Antibody edits against an anti-anti-sigma factor

A lone tyrosine sits in a loop of the target's binding site, beside helices that offer mostly hydrophobic side chains. The target is an anti-anti-sigma factor from Colwelliaceae, and the binder is an antibody Fv. All structures and changes in binding here come from computation, not measurement.

Target sequence: MTVSRRISPDGKELVIAIDARFDFSLHQLFRDAYTSITTQDLSYVLDLSKTEYMDSSALGMILLLKDHVQLYAGQLTISKPSETVRKILEIAQFQRLMTIE

Starting design: VH: EVQLLESGGGLVQPGGSLRLSCAASGFIFSWSFMSWVRQAPGKGLEWVSSILPVNGVTFYADSVKGRFTISRDNSKNTLYLQMNSLRAEDTAVYYCARLILHMKPIGVSMDVWGQGTTVTVSS VL: QAVLTQPASLSASPGASASLTCTLRSGINVGDYGIYWYQQKPGSPPQYLLRYYSDSDKQQGSGVPSRFSGSKDASANAGILLISGLQSEDEADYYCMISDMFGIVFGGGTKLTVL

Folding the sequences together gives this model.
Amino acid sequence: MTVSRRISPDGKELVIAIDARFDFSLHQLFRDAYTSITTQDLSYVLDLSKTEYMDSSALGMILLLKDHVQLYAGQLTISKPSETVRKILEIAQFQRLMTIE
Amino acid sequence: EVQLLESGGGLVQPGGSLRLSCAASGFIFSWSFMSWVRQAPGKGLEWVSSILPVNGVTFYADSVKGRFTISRDNSKNTLYLQMNSLRAEDTAVYYCARLILHMKPIGVSMDVWGQGTTVTVSS
Amino acid sequence: QAVLTQPASLSASPGASASLTCTLRSGINVGDYGIYWYQQKPGSPPQYLLRYYSDSDKQQGSGVPSRFSGSKDASANAGILLISGLQSEDEADYYCMISDMFGIVFGGGTKLTVL
């Protein structure tokens, strides 16, 4: 699956994982992974460990996720980006808005 | 169709100020990397400044750093360039451009350009 | 020392090929960069042509004919734009560019004349 999600056993962490390409073709699937979640104080993890490609539309989609997370007083973590994806995120200064691990 | 339209150019004296605008349509402006590029009469292209979707993430050429400020208003789909302390060498056609990110290696292309707006700095 | 150097002019005949060079200064290596190319006709804004990093990592601009192609000459530390089957409409200024997200640098441009 290109976009998947799981909820931790304790219900406090939502993990969204992106396989291979993170570009505009995923817009609806990515949006559908989180827009129905209205839980307060939830930790969101965007797992990029299998993400091989990312473009500027993906950065915009992450910013929309950040807005949703903030609306419900949650936290957003980007997990395990490749070295190249991490560099893109850091150049765009995403570390000012979210945790990148 | 993707379109960019610059405005706000004109004649200004050295030391003066001018604000350029670039109206964007046909794409999701709030997600786009954007840039200003200028071209002096009879000369080549010179990159001026870029702005990323995260507000406050900006880059400047050394020749304009401290005098020019790039900004954006995503609610109006508009890119701006505030130019202060203008000099004769700032005389140029100013283009706005949309940037497309490439990963291998990391870099950007300017895939859509506006028609340009002319700034003349002269006594 | 200019970061990117292009010859000021080049002439070629219709139907022939033109090879436009973009030489990087000493201290940086063409192998590390994507080389971006733009065409500008008189009175018009520039238009994006293509990007070349390697044969496996290249990109043609939208609507750009396949007779435009990129390559590199490592021994000359240069990016190359090849235009085959030259047409009169290819007469234009051509700019190379490199980018690393911290800054963008254009070459000085080459005026291509098709005679």

Numbering is sequential along each chain, and binder residues are marked VH or VL. At the start, VH Trp31 in CDR-H1 covers a helical patch around target Phe24 and Met61. CDR-H2 faces target Leu63 and Ala92, CDR-H3 reaches from target Tyr53 to Ile88, and CDR-L3 meets target Ile91. Each trial is built on the current lead and compared with it.

Trial 1, VH Val54Phe + VL Met101Trp, is predicted to impair binding. The valine sits against target Leu63, Phe94 and Leu97, and the methionine against target Ile91. The aromatic replacements may be too bulky, but the variant cannot be placed reliably on the target.

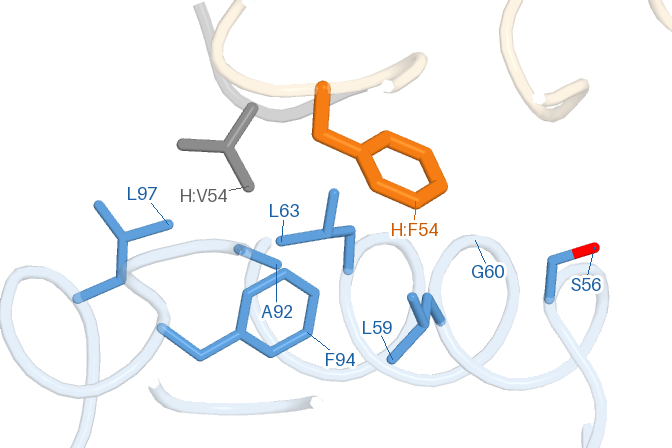
VH Val54Phe near target Leu63, Phe94 and Leu97, with the old side chain gray, the new one orange and target residues blue. These views use one predicted model apiece and draw its polar contacts as dashes; the discussion ignores those that don't recur across predictions.

Trial 2, VH Ile106Asp + VL Phe102Ile, comes out far behind in the prediction. VH Ile106 lies against target Thr84, Lys87 and Ile88, whereas VL Phe102 only grazes target Ile91. The new contacts are uncertain, but I suspect the cost of burying a carboxylate, even near a lysine.

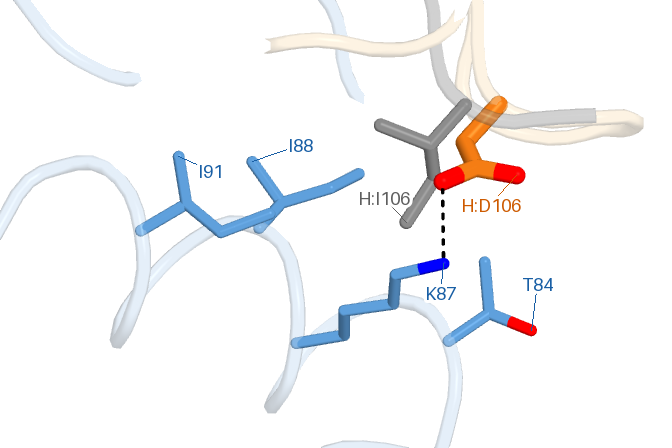
VH Ile106Asp beside target Thr84, Lys87 and Ile88.

With VH Val54Pro + VL Asp100Asn in trial 3, predicted affinity decreases. The aspartate has no stable target contact, while the valine occupies the patch around target Leu63. Proline could distort CDR-H2, though there is no dependable model to check.

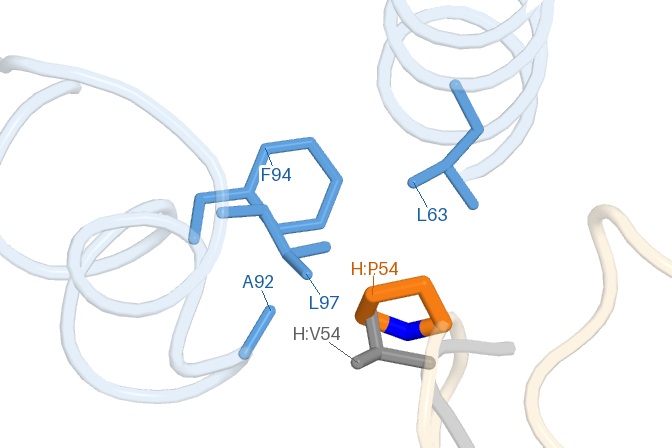
VH Val54Pro near target Leu63, Phe94 and Leu97.

Trial 4, VH Ile28Trp + VH Gly56Ser, leaves predicted binding about the same. The tryptophan rests on target Phe24, which the isoleucine only brushes, and the serine finds no steady partner. VH Trp31 gains a backbone hydrogen bond to target Ser56, while VH Val54 loses target Phe94. These shifts may cancel, and neither edit is kept.

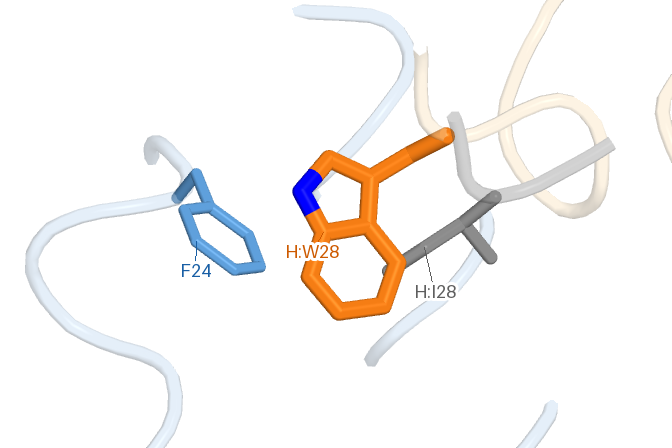
VH Ile28Trp beside target Phe24.

In trial 5, VH Leu52Glu, the modelled interaction gets much weaker. The leucine covers target Ile91 and Ala92, whose side chains offer nothing to a charge. The variant's geometry is unresolved, but this single edit suggests that the spot needs a nonpolar partner.

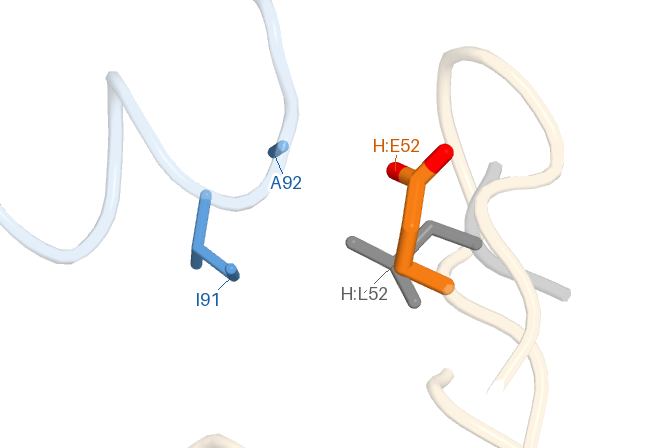
VH Leu52Glu with target Ile91 and Ala92.

Trial 6, VH Met103Ile + VL Met101Val, scores below the current lead. VH Met103 bridges target Tyr53 and Met54 in the loop and Thr84 and Ile88 on a helix, while VL Met101 touches target Ile91. Shorter, branched side chains may lack the reach, although no reliable structure shows this.

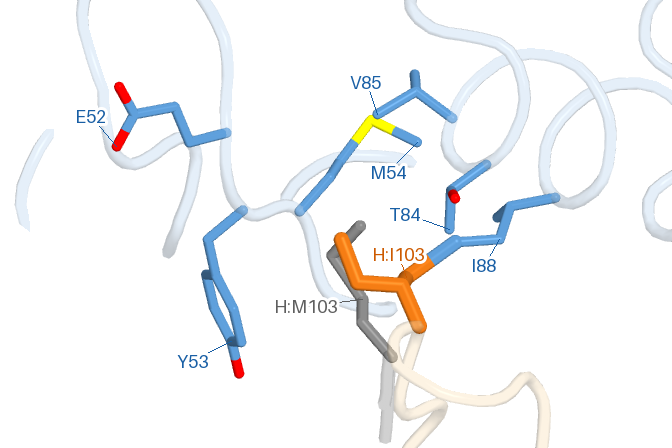
VH Met103Ile among target Tyr53, Met54, Thr84 and Ile88.

Trial 7, VH Asn55Thr + VH Val57Tyr, comes out behind in the prediction. The asparagine skims target Arg96 and the valine leans on target Gln93. With the variant's placement uncertain, these contacts do not explain the loss.

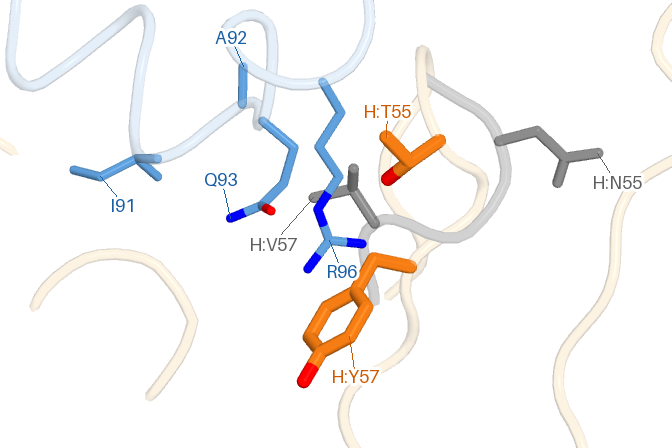
VH Asn55Thr + VH Val57Tyr near target Ala92, Gln93 and Arg96.

Trial 8, VH Trp31Phe, is predicted to improve binding. The smaller ring keeps target Phe24, Ser57, Gly60, Met61 and Leu64, though in this model it leaves His27, and VH Val54 loses target Phe94. Phenylalanine perhaps fits more easily than tryptophan over the helix surface at target Gly60 while still covering the patch. This variant becomes the current lead.

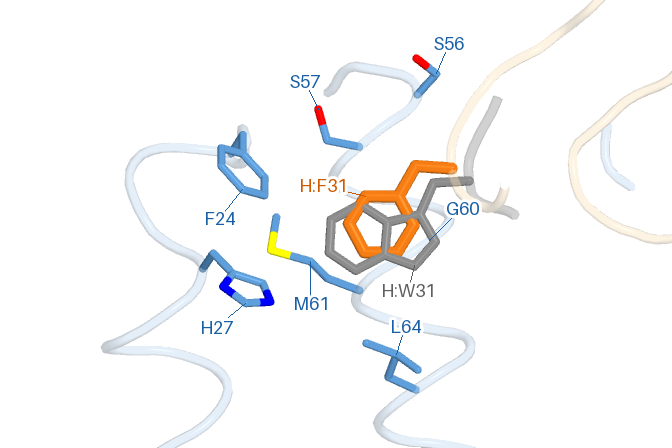
VH Trp31Phe among target Phe24, His27, Gly60, Met61 and Leu64.

With VH Val54Tyr + VH Leu101Asn + VH Met103Thr in trial 9, predicted affinity decreases sharply. In the current lead the valine meets target Leu63, the leucine meets target Asp55 and Ile88, and the methionine spans target Tyr53 to Ile88. Making both CDR-H3 side chains polar probably strips hydrophobic cover from that isoleucine. The variant has no trustworthy placement, however, and the three edits cannot be separated.

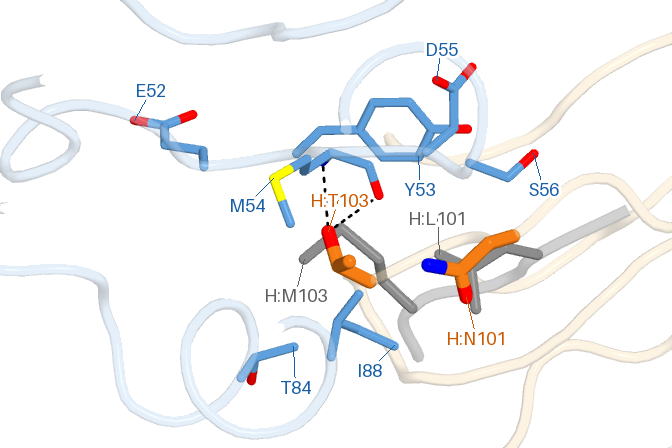
VH Met103Thr + VH Leu101Asn near target Tyr53, Met54, Asp55 and Ile88.

Trial 10, VH Ile106Val, scores below the current lead. Isoleucine reaches target Thr84, Lys87 and Ile88, but valine holds only Ile88. The side chain is just one carbon smaller, so that extra reach along the helix appears to matter.

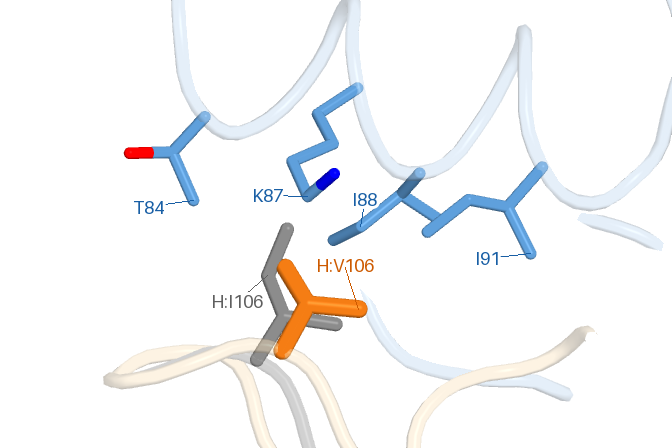
VH Ile106Val beside target Thr84, Lys87 and Ile88.

Trial 11, VH Val54Ser + VH Gly107Ser + VL Phe102Gln, comes out far ahead in the prediction. VL Gln102 settles against target Ile91, where the phenylalanine has no lasting contact in the current lead. VH Ser54 only grazes target Leu63, which the valine presses on, and VH position 107 has no stable target contact before or after. The glutamine contact may help, or serine in place of glycine may stiffen CDR-H3, but the contacts hardly account for so large a gain. No single edit can take the credit, and all three are carried forward.

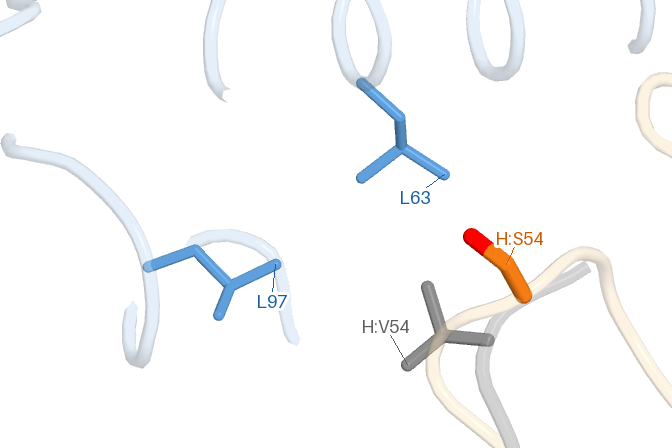
VH Val54Ser near target Leu63 and Leu97.

In trial 12, VH Leu101Val, the modelled interaction gets much weaker. Leucine lies across target Asp55 and Ile88, while valine loses both and touches Ser56 instead. Both side chains are hydrophobic, so the likely problem is that valine is too short to reach across to Ile88.

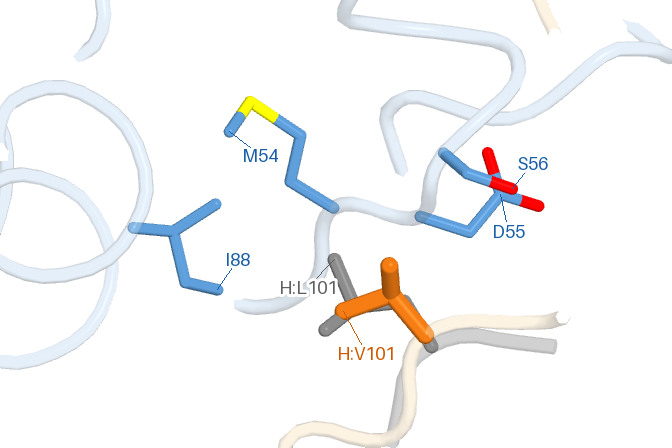
VH Leu101Val among target Asp55, Ser56 and Ile88.

With VH Pro53Val + VH Ser54Ala in trial 13, predicted affinity increases. Both old residues brush target Leu63. The new valine has no consistent partner, and the alanine lightly touches target Gly60 and Leu63. Elsewhere VH Phe59 gains target Ile91, while VH Phe33 lets go of target Ser56 and Leu59 and VH Val57 of target Ala92. The benefit may therefore be indirect, through a shift in how CDR-H2 sits. Both edits join the current lead.

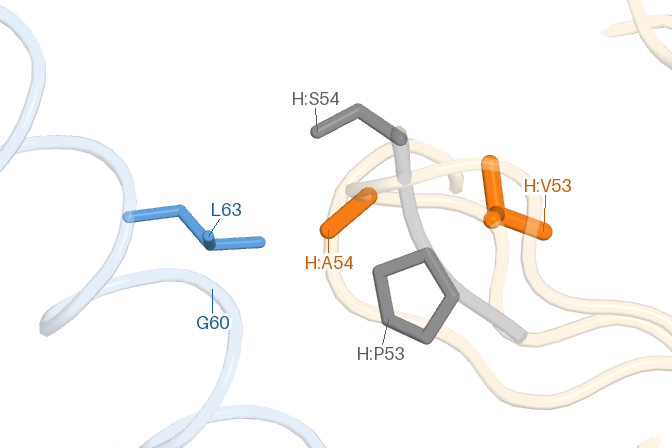
VH Ser54Ala + VH Pro53Val beside target Gly60 and Leu63.

Trial 14, VH Phe31Gln + VL Gln102Trp, is predicted to impair binding severely. In the current lead VH Phe31 covers target Phe24, His27, Ser57, Gly60, Met61 and Leu64. Glutamine retains only Ser57 and adds a backbone hydrogen bond to target Ser56, while VL Trp102 fails to hold target Ile91. VH Phe33 and VH Val53 pick up target Leu59, but VH Asn55, VH Phe59 and VL Met101 lose target Leu63, Ile91 and Ile88, respectively. Packing suffers around both edits, so either could be responsible.

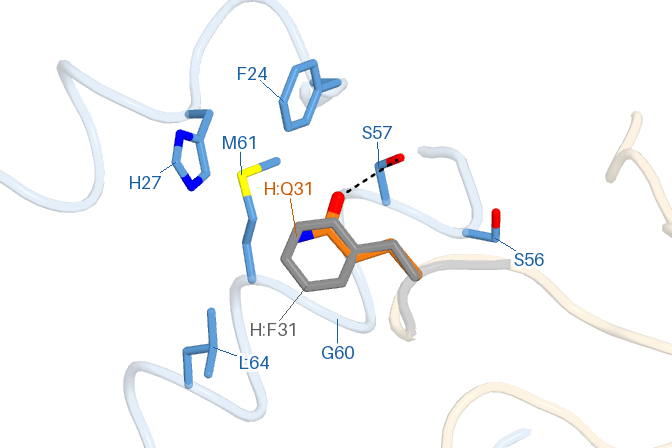
VH Phe31Gln among target Phe24, Ser56, Ser57 and Met61.

Trial 15, VH Leu101His, comes out behind in the prediction. Histidine keeps target Asp55, touches Ser56 and hydrogen bonds to its backbone, but gives up Ile88. VH Phe31 also gains a main-chain hydrogen bond with target Ser57, and VH Met103 loses target Met54. The new polar bonds apparently do not repay the lost hydrophobic packing.

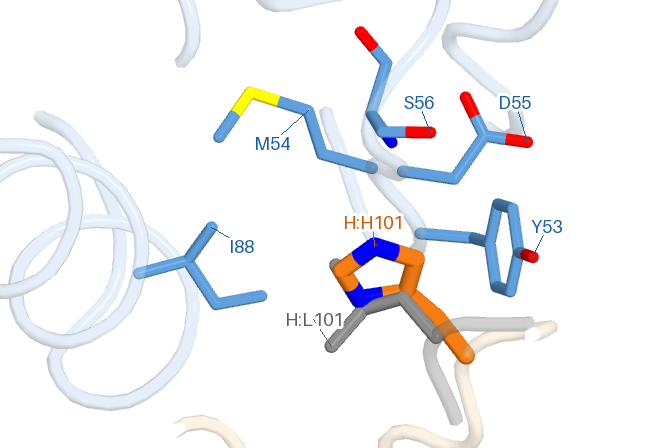
VH Leu101His near target Met54, Asp55, Ser56 and Ile88.

Trial 16, VH Phe31Ser, scores about level with the current lead. Serine abandons the whole patch under the ring and makes only a backbone hydrogen bond to target Ser56. VH Asn55 loses target Leu63 and its hydrogen bond to target Ala92, and VH Phe59 loses target Ile91. In exchange, VH Phe33 regains target Ser56 and Leu59, and VH Val53 also reaches Leu59. That repacking may compensate, though the contacts do not fully explain the tie. The ring appears dispensable, which cautions against blaming trial 14 on its loss alone. The current lead keeps phenylalanine.

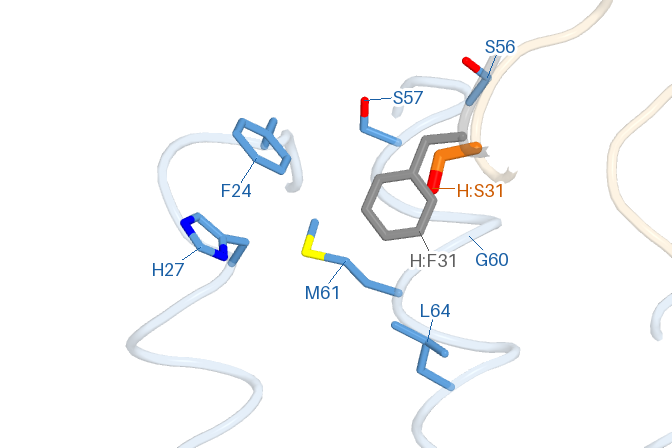
VH Phe31Ser among target Phe24, Ser56, Gly60 and Met61.

In trial 17, VH Ser32Gly + VH Asn55Gly + VH Leu101His, the modelled interaction gets weaker. VH position 32 skims target Ser56 either way. VH Gly55 gives up the asparagine's contact with target Leu63 and its hydrogen bond to the backbone of target Ala92. This time the histidine keeps target Asp55 and Ile88 and bonds to the backbone of Met54. VH Phe33 and VH Val53 again gain target Leu59 as VH Phe59 leaves target Ile91. Losing the asparagine may contribute, but the histidine edit is already unfavorable by itself.

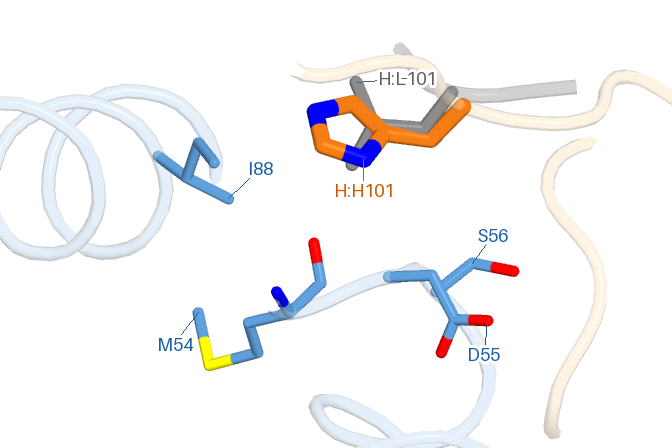
VH Leu101His beside target Met54, Asp55 and Ile88.

Trial 18, VH Leu52Gln + VH Val57Thr, scores far below the current lead. Glutamine meets target Ala92 as leucine does, while threonine leaves target Gln93 and only brushes Ala92. VH Phe59 loses target Ile91, and VH Phe33 regains target Ser56 and Leu59. A polar group at VH position 52 is a plausible cause, given the glutamate in trial 5, although the threonine may share the blame.

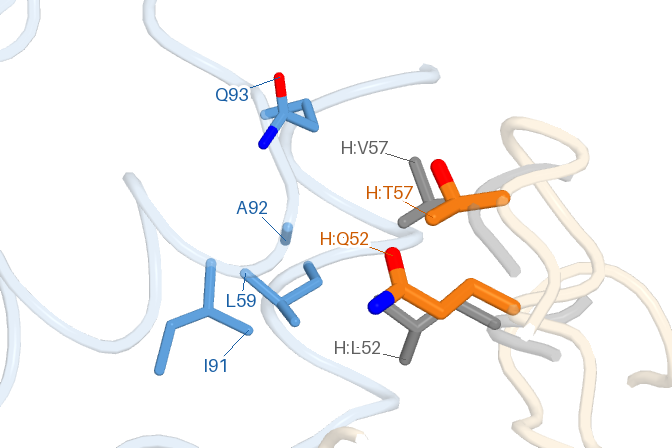
VH Leu52Gln + VH Val57Thr near target Ile91, Ala92 and Gln93.

The best design overall is the one from trial 13, which differs from the start by VH Trp31Phe + VH Pro53Val + VH Val54Ala + VH Gly107Ser + VL Phe102Gln. It comes out far ahead of the start in the prediction, and its interface is modelled with confidence.

Final design: VH: EVQLLESGGGLVQPGGSLRLSCAASGFIFSFSFMSWVRQAPGKGLEWVSSILVANGVTFYADSVKGRFTISRDNSKNTLYLQMNSLRAEDTAVYYCARLILHMKPISVSMDVWGQGTTVTVSS VL: QAVLTQPASLSASPGASASLTCTLRSGINVGDYGIYWYQQKPGSPPQYLLRYYSDSDKQQGSGVPSRFSGSKDASANAGILLISGLQSEDEADYYCMISDMQGIVFGGGTKLTVL

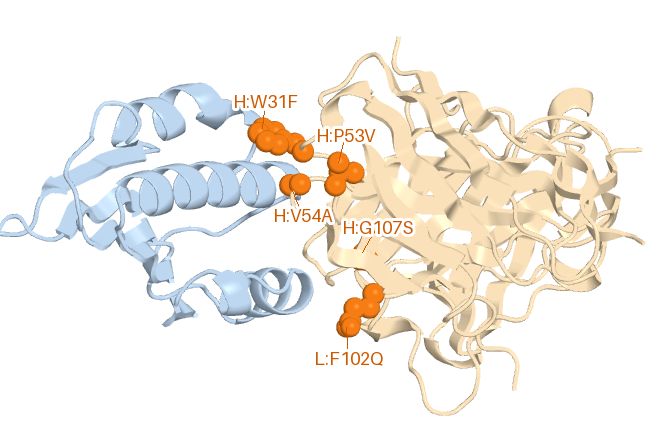
The final complex, with the target pale blue, the binder pale orange and the side chains that differ from the start as orange spheres.

Against this target, the predictions favor hydrophobic side chains with enough reach to gather around target Ile88: VH Leu101, VH Met103 and VH Ile106. Single edits support the leucine and isoleucine, while the methionine is changed only alongside other residues. In CDR-H2 they favor nonpolar VH Leu52 against target Ala92, with VH Asn55 bonding to that residue's backbone and VH Val57 on target Gln93. VH Phe59, VL Met101 and VL Gln102 surround target Ile91. Over the patch at target Phe24 and Met61, VH position 31 does better with phenylalanine than tryptophan, though serine does about as well as phenylalanine. Combined edits suggest a small residue, alanine or serine, at VH position 54. The changes to avoid, by these predictions, are charged or polar groups at VH position 52, shorter or polar replacements for the three CDR-H3 contacts, and probably aromatics or proline at VH position 54.